Target, an aldo-keto reductase from Bacilli (possibly one domain of it): MTLYDKFYLNDGTTLPHVGLGTVHIQGGKGIHQVHSALDVGYRVLDTATGYNNEGMVGEAVRSSSIPREQLYVSDKLPGLAHQYDKAIDLIQETLYRTGLDYFDKYLIHWPNPKEGLYVEAWQALVDAQKYGLIKTIGVSNVFT

Starting nanobody, numbered sequentially along the chain: EVQLVESGGGLVQAGGSLRLSCVASGITISDHLIAWYRQPPGNERDWVATIFRSRLNYADSVKGRFTVSRDNAKNTLYLQMNSLEPEDTATYYCWDFRNRIWGQGTLVTVSS

The predicted pose of the binder on its target:
Amino acid sequence: MTLYDKFYLNDGTTLPHVGLGTVHIQGGKGIHQVHSALDVGYRVLDTATGYNNEGMVGEAVRSSSIPREQLYVSDKLPGLAHQYDKAIDLIQETLYRTGLDYFDKYLIHWPNPKEGLYVEAWQALVDAQKYGLIKTIGVSNVFT
Amino acid sequence: EVQLVESGGGLVQAGGSLRLSCVASGITISDHLIAWYRQPPGNERDWVATIFRSRLNYADSVKGRFTVSRDNAKNTLYLQMNSLEPEDTATYYCWDFRNRIWGQGTLVTVSS
Repeated sequence: MTLYDKFYLNDGTTLPHVGLGTVHIQGGKGIHQVHSALDVGYRVLDTATGYNNEGMVGEAVRSSSIPREQLYVSDKLPGLAHQYDKAIDLIQETLYRTGLDYFDKYLIHWPNPKEGLYVEAWQALVDAQKYGLIKTIGVSNVFT
Repeated sequence: EVQLVESGGGLVQAGGSLRLSCVASGITISDHLIAWYRQPPGNERDWVATIFRSRLNYADSVKGRFTVSRDNAKNTLYLQMNSLEPEDTATYYCWDFRNRIWGQGTLVTVSS
């Protein structure tokens, strides 16, 4: 876990921002729920491919009166057994599903250290960051 | 059929400028992740710049000298190259990540 995984928006003296986990938020009602959270001060939105809600989260972000640069949107891939080309395709698909131009954070969960495949998936995140699709990349471990 | 066609290459003196074009067909270029790459003589292709929707990113070696722009009406991507150096000599390609296709390239030669 890195400093950037703590909802810590970096003046060195502020409290961590409370992030909205979206795992149980879906559909058109979900858009209203996200907007209500933004109205009360949430600025961090966490989704994942497995939540089956990336389209809703993207719509809520794009329809918000809050500028995109003031929102912190994160996505993640469950599992780690992806070849490079597949990982690049998956990242592109998440951008198409959300309608967003980029993610602020993209995390690969590290459930199995099988050689080669986690290296390829990591390289895909590195390249996606280089291309401007992802600002911050990381690997999640169960323990520190 | 998806096709990318680069043009605008040529011979230019160091310090000069050149503008390359990449004309797309079979896709709407504003919807795709597109990159400029270059291949110096005898070397591998190197990434130069990427555009996706509103996002632009550049290799460190070209930041401040090269600019990518897009004309959606002409379905065309541009690479404006300023302050050219002999090390910029290469064949320049555009690449569509979604379809995994290259253009045929356009040669840029920068003489000292």

All structures and outcomes here come from computed predictions, with no affinity measured.

## Candidate 1

The nanobody received D31->N, T50->N and F97->L. D31 had hydrogen-bonded through its backbone to target Y96, while T50 and F97 lay against target Y131. By the model, this candidate was more likely to bind, and it became the best design so far. N31 kept the backbone bond, N50 added one to Y131's backbone, and L97 reached I88 and Q92 as well as Y131. Either gain may have helped.

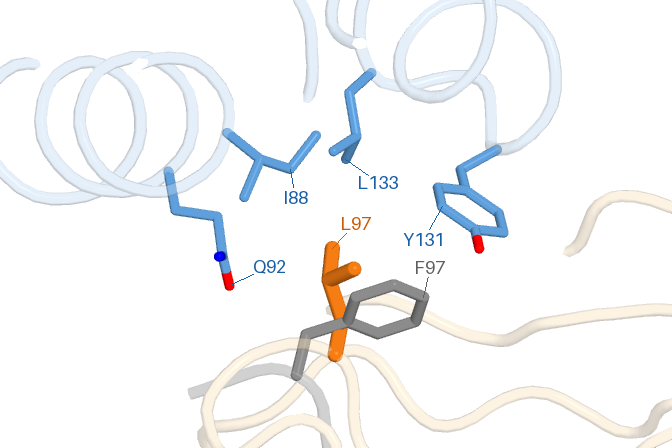
F97->L near I88, Q92 and Y131, with the old side chain gray, the new one orange and target residues blue. Dashes in these pictures mark polar contacts in a single prediction; the text goes by what most predictions agree on, which may be fewer bonds.

## Candidate 2

H32->Y, N50->W and W95->F changed the new partner of target Y131's backbone, N50, and two residues that only grazed Y96 and Y131, respectively. Binding became far less likely in the model, which could not place the nanobody reliably. Tryptophan may have been too large for the niche at 50.

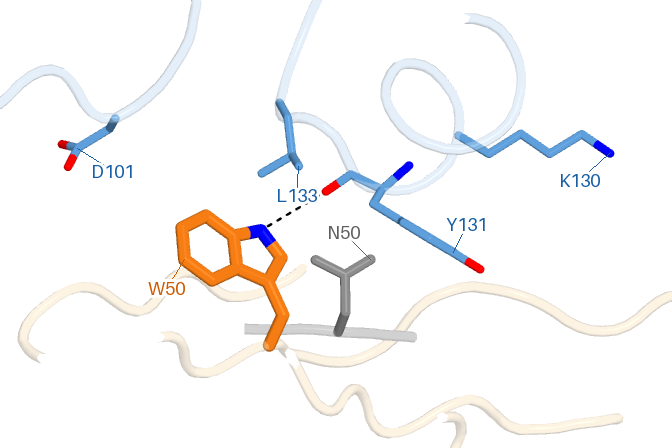
N50->W near target K130, Y131 and L133.

## Candidate 3

R53->Y and R55->I both fell in CDR2. R53 had hydrogen-bonded to the backbone of target L95 and L100 and touched D101, while R55 rested on D101 and Y102. The pair was predicted to be much less likely to bind, and no dependable pose emerged. Tyrosine cannot reproduce arginine's several hydrogen-bond donors, a plausible cause.

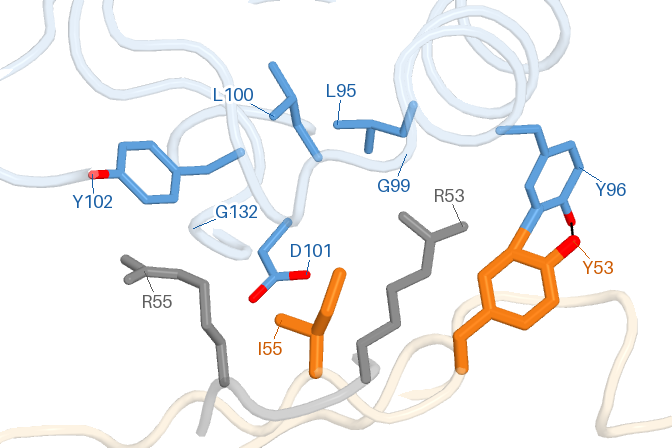
R53->Y and R55->I near target L95, L100, D101 and Y102.

## Candidate 4

In CDR3, L97->Y replaced the contact with target I88, Q92 and Y131, and R100->S replaced salt bridges to D85 and D89. The modelled chance of binding fell sharply, leaving the pose uncertain. Crowding at 97 or the lost charge could have been responsible.

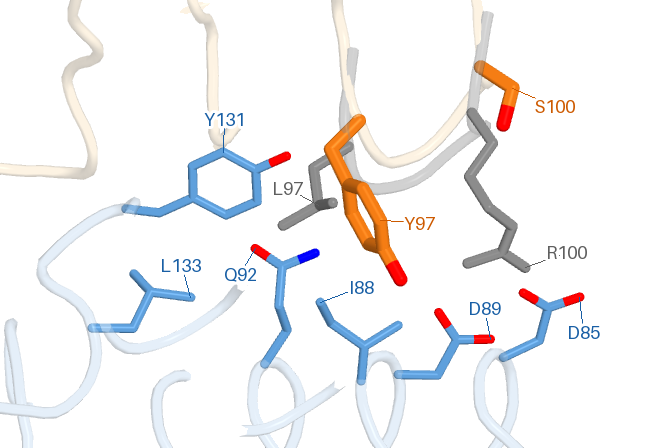
L97->Y and R100->S near target D85, I88, D89 and Q92.

## Candidate 5

N31->L and R100->A altered the residues bonded to target Y96 and to D85 and D89, respectively. The model rated the result less likely to bind. L31 kept the backbone bond, which needs no particular side chain, but A100 made no lasting contact. This suggested that the acidic patch favored a positive partner.

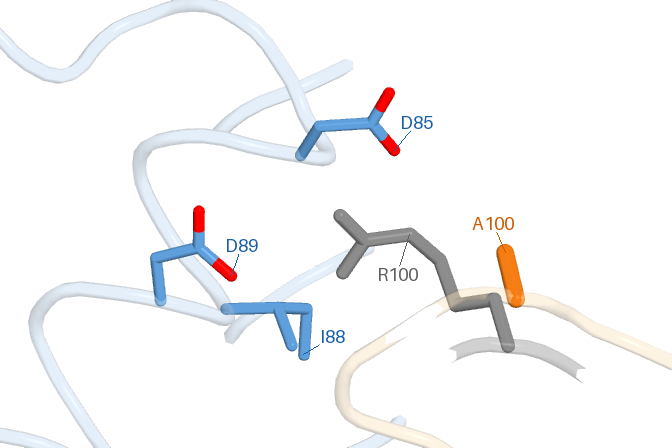
R100->A near target D85 and D89.

## Candidate 6

H32->W, R55->Y and N57->F put aromatics where the nanobody had brushed target Y96, leaned on D101 and Y102, and touched Y131, respectively. This candidate was far less likely to bind, by the model. Without a trustworthy pose, excess bulk was only a guess at the reason.

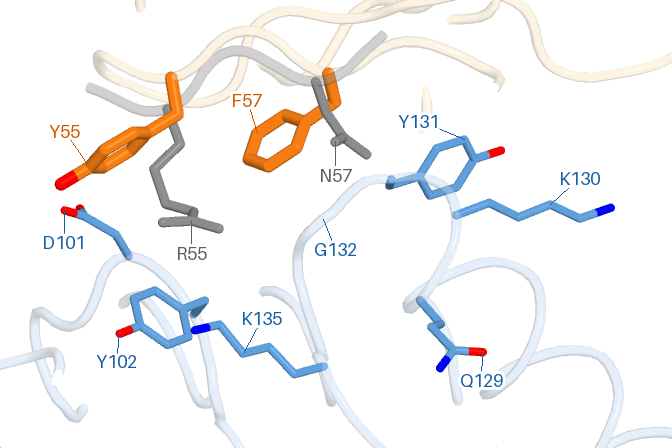
R55->Y and N57->F near target D101, Y102 and Y131.

## Candidate 7

R53->W, S54->T and R55->W changed three residues around target D101, including S54, which hydrogen-bonded to it, and R53, which held the L95 and L100 backbone. Binding was predicted to be less likely. W53 settled on Y96 and G99, W55 touched D101, and T54 lost steady contact. The pose shifted, making new contacts with Q92 and Y131 but breaking the bonds from binder N31 and Y37. The new packing apparently could not replace the polar bonds.

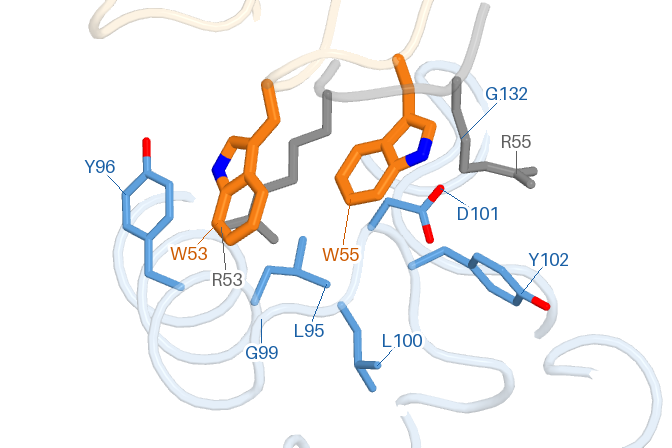
R53->W and R55->W near target Y96, G99 and D101.

## Candidate 8

R55->I was paired with R100->K. The arginines had contacted target D101 and Y102, and D85 and D89, respectively. The model judged this version more likely to bind, making it the best design so far. I55 packed against D101 and G132, and K100 kept the D89 salt bridge. R55 had started out near target K135, so removing a like charge may have helped. The result also pointed to R53->Y as candidate 3's problem.

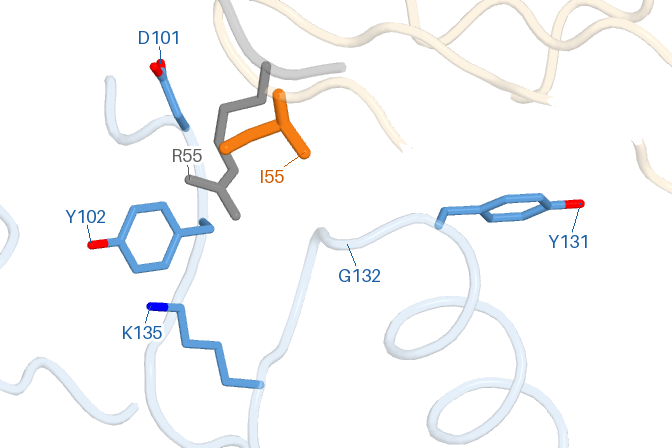
R55->I near target D101, G132 and K135.

## Candidate 9

R53->Q and S54->I replaced the side chains hydrogen-bonded to the target's L95 and L100 backbone and to D101. The predicted likelihood of binding dropped steeply. Both new residues touched D101, but those bonds were gone, probably leaving its carboxylate without a good polar partner.

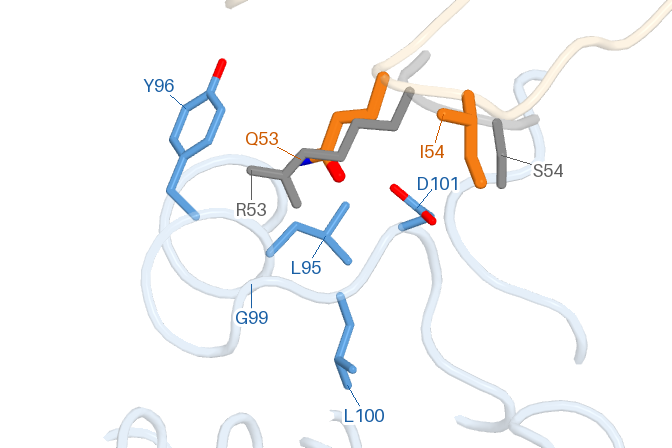
R53->Q and S54->I near target L95, L100 and D101.

## Candidate 10

The substitutions were N31->D, N50->H and N57->R. N31 had bonded to target Y96, N50 to Y131's backbone, and N57 to the backbone of K130 and Y131. The model found binding much less likely and gave no reliable pose. The starting design had accommodated D31, so suspicion fell on crowding by H50 or on R57's charge near K130.

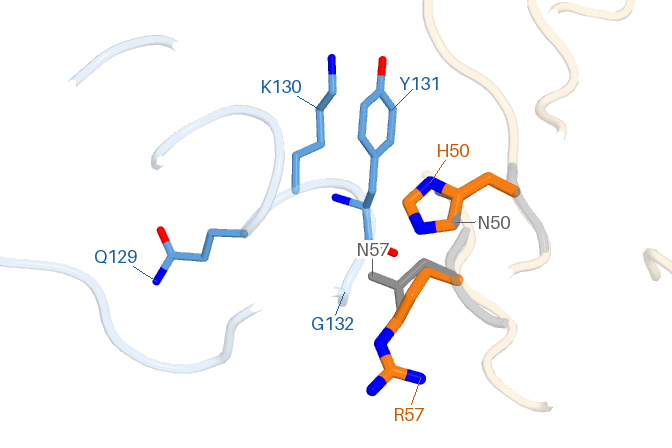
N57->R and N50->H near target K130 and Y131, with the variant laid onto the earlier design's pose.

## Candidate 11

L33->I and F52->Y altered the hydrophobic center, where L33 had touched target Y131 and L133, and F52 had touched L95, D101 and L133. The candidate came out less likely to bind in the model. I33 kept both contacts, but Y52 hydrogen-bonded to Q92 and left L95 and D101. Its hydroxyl may have pulled the interface out of register, since binder N31, R53 and N57 each lost a bond too.

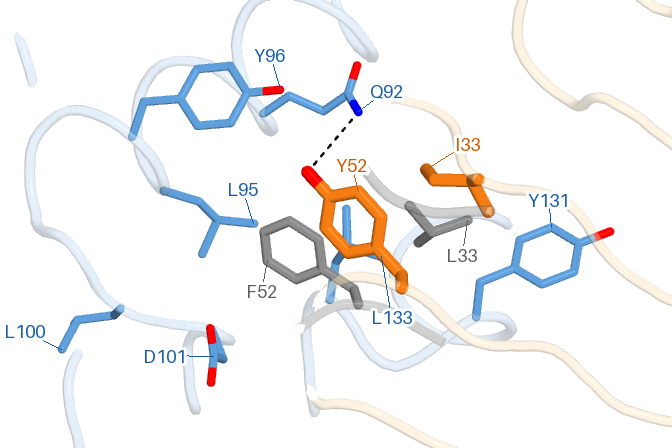
F52->Y and L33->I near target Q92, L95 and L133.

## Candidate 12

L33->W, R53->K and R98->M touched all three CDRs. L33 had packed against target Y131 and L133, and R53 had held the L95 and L100 backbone. R98 had a backbone bond to Q92, a salt bridge to E93 and contact with Y96. By the model, binding was far less likely. No pose was convincing, perhaps because tryptophan overfilled position 33.

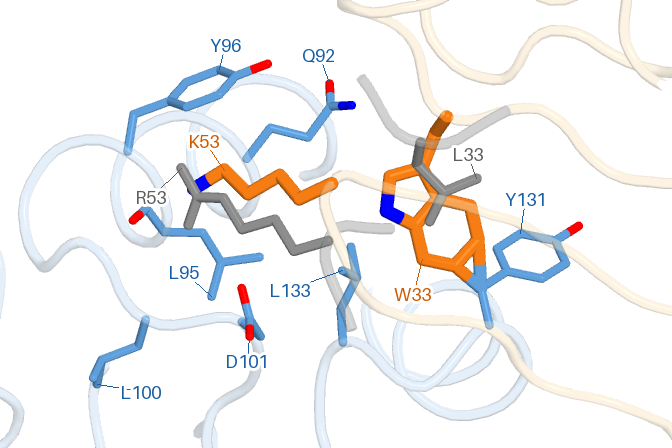
R53->K and L33->W near target L95, L100, Y131 and L133.

## Candidate 13

R53->K and R98->K preserved the charges facing the target's L95 and L100 backbone and E93. The computed chance of binding was much lower. K53 kept the backbone bonds but lost D101, as did binder F52, and K98 had no stable contact. Arginine's flat guanidinium may have mattered at 53, though that substitution was not tested alone.

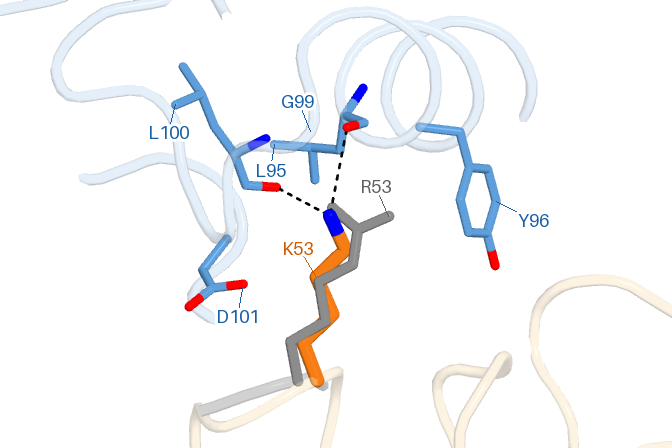
R53->K near target L95, L100 and D101.

## Candidate 14

N57->E and R98->P replaced the residues bonded to the target's K130 and Y131 backbone and to Q92 and E93. This combination was predicted to be more likely to bind and became the best design so far. E57 lay against Y131 and G132, while P98 only skimmed Q92 and Y96. Binder S54 gained a backbone bond to D101, and W95 replaced L97 against Y131. The contacts did not clearly explain the gain. Proline may have stiffened CDR3, or glutamate may have suited nearby target K130.

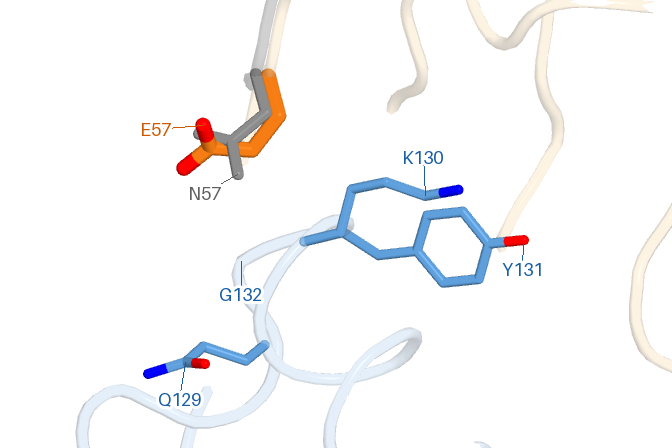
N57->E near target K130, Y131 and G132.

## Candidate 15

N50->T, P98->R and K100->R restored three starting residues. N50 had bonded to target Y131's backbone, P98 had made little contact, and K100 had paired with D89. The model considered this far less likely to bind. R100 bridged both D85 and D89 and R98 touched Y96, but T50 lost the backbone bond and binder W95 left Y131. Weaker contact there plausibly outweighed the extra salt bridge.

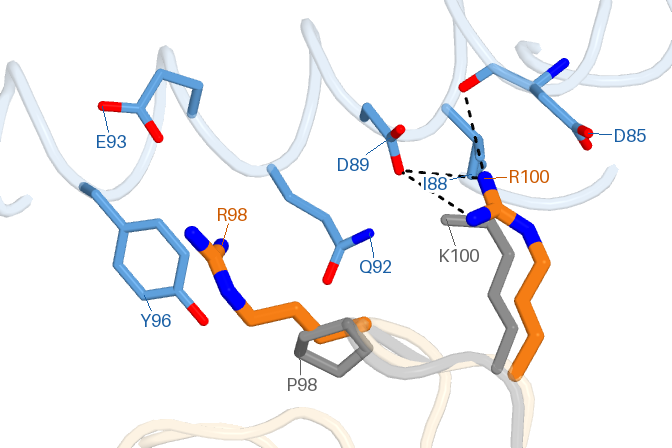
K100->R and P98->R near target D85, D89 and Y96.

## Candidate 16

N31->S, F52->Y and I55->T introduced three hydroxyls. N31 had contacted target Y96, F52 had covered L95, Y96, D101 and L133, and I55 had touched D101 and G132. Binding was less likely, by the model. S31 kept its backbone bond, but neither it nor Y52 packed against Y96. T55 left D101, and binder S54 lost its backbone bond there. Thinner packing was a likely cause.

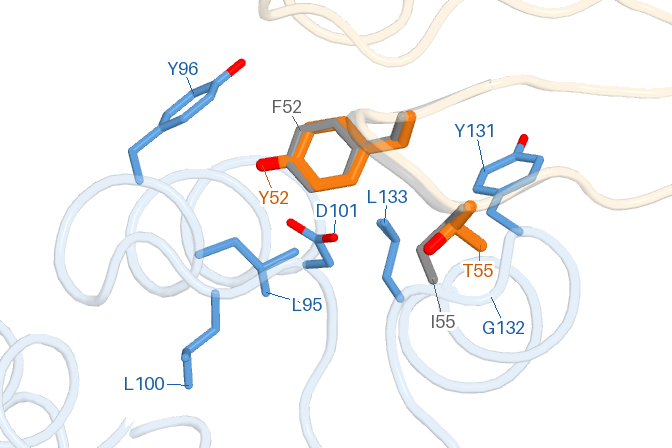
F52->Y and I55->T near target L95, Y96, D101 and G132.

## What the predictions favor

The best design overall was candidate 14, far more likely to bind than the starting nanobody, by the model: EVQLVESGGGLVQAGGSLRLSCVASGITISNHLIAWYRQPPGNERDWVANIFRSILEYADSVKGRFTVSRDNAKNTLYLQMNSLEPEDTATYYCWDLPNKIWGQGTLVTVSS

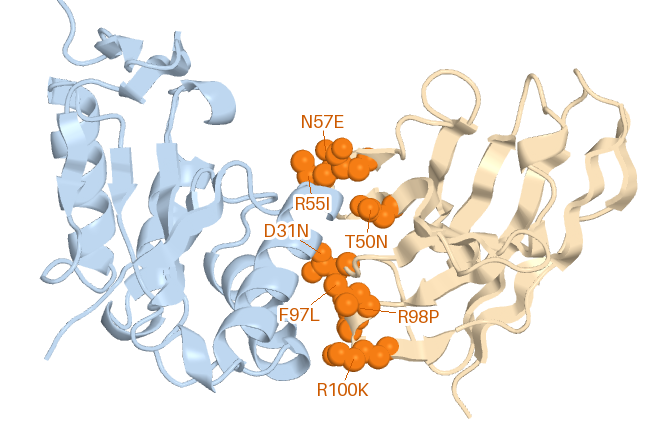
The final complex, with the target pale blue, the binder pale orange and side chains that differ from the start as orange spheres.

Its confidently modelled interface carried N31, N50, I55, E57, L97, P98 and K100 forward. Because substitutions came in groups, their individual contributions remain inferences.

The predictions favor nonpolar packing over target L95, Y96, Y131 and L133, supplied by binder L33, W47, F52 and W95, with L97 against I88 and Q92. Around that core, they favor well-placed hydrogen bonds: N31's backbone to Y96, Y37 and N50 to Y131, R53 to the L95 and L100 backbone, and S54 to D101. Position 100 appears to need a positive charge facing D89, whereas 55 and 98 did well with isoleucine and proline, and 57 with glutamate.

The changes to avoid, going by the predictions, are replacing R53, adding a hydroxyl at 52, removing the charge at 100, and introducing large aromatics around CDR1 and CDR2. Every candidate containing one of these fared worse.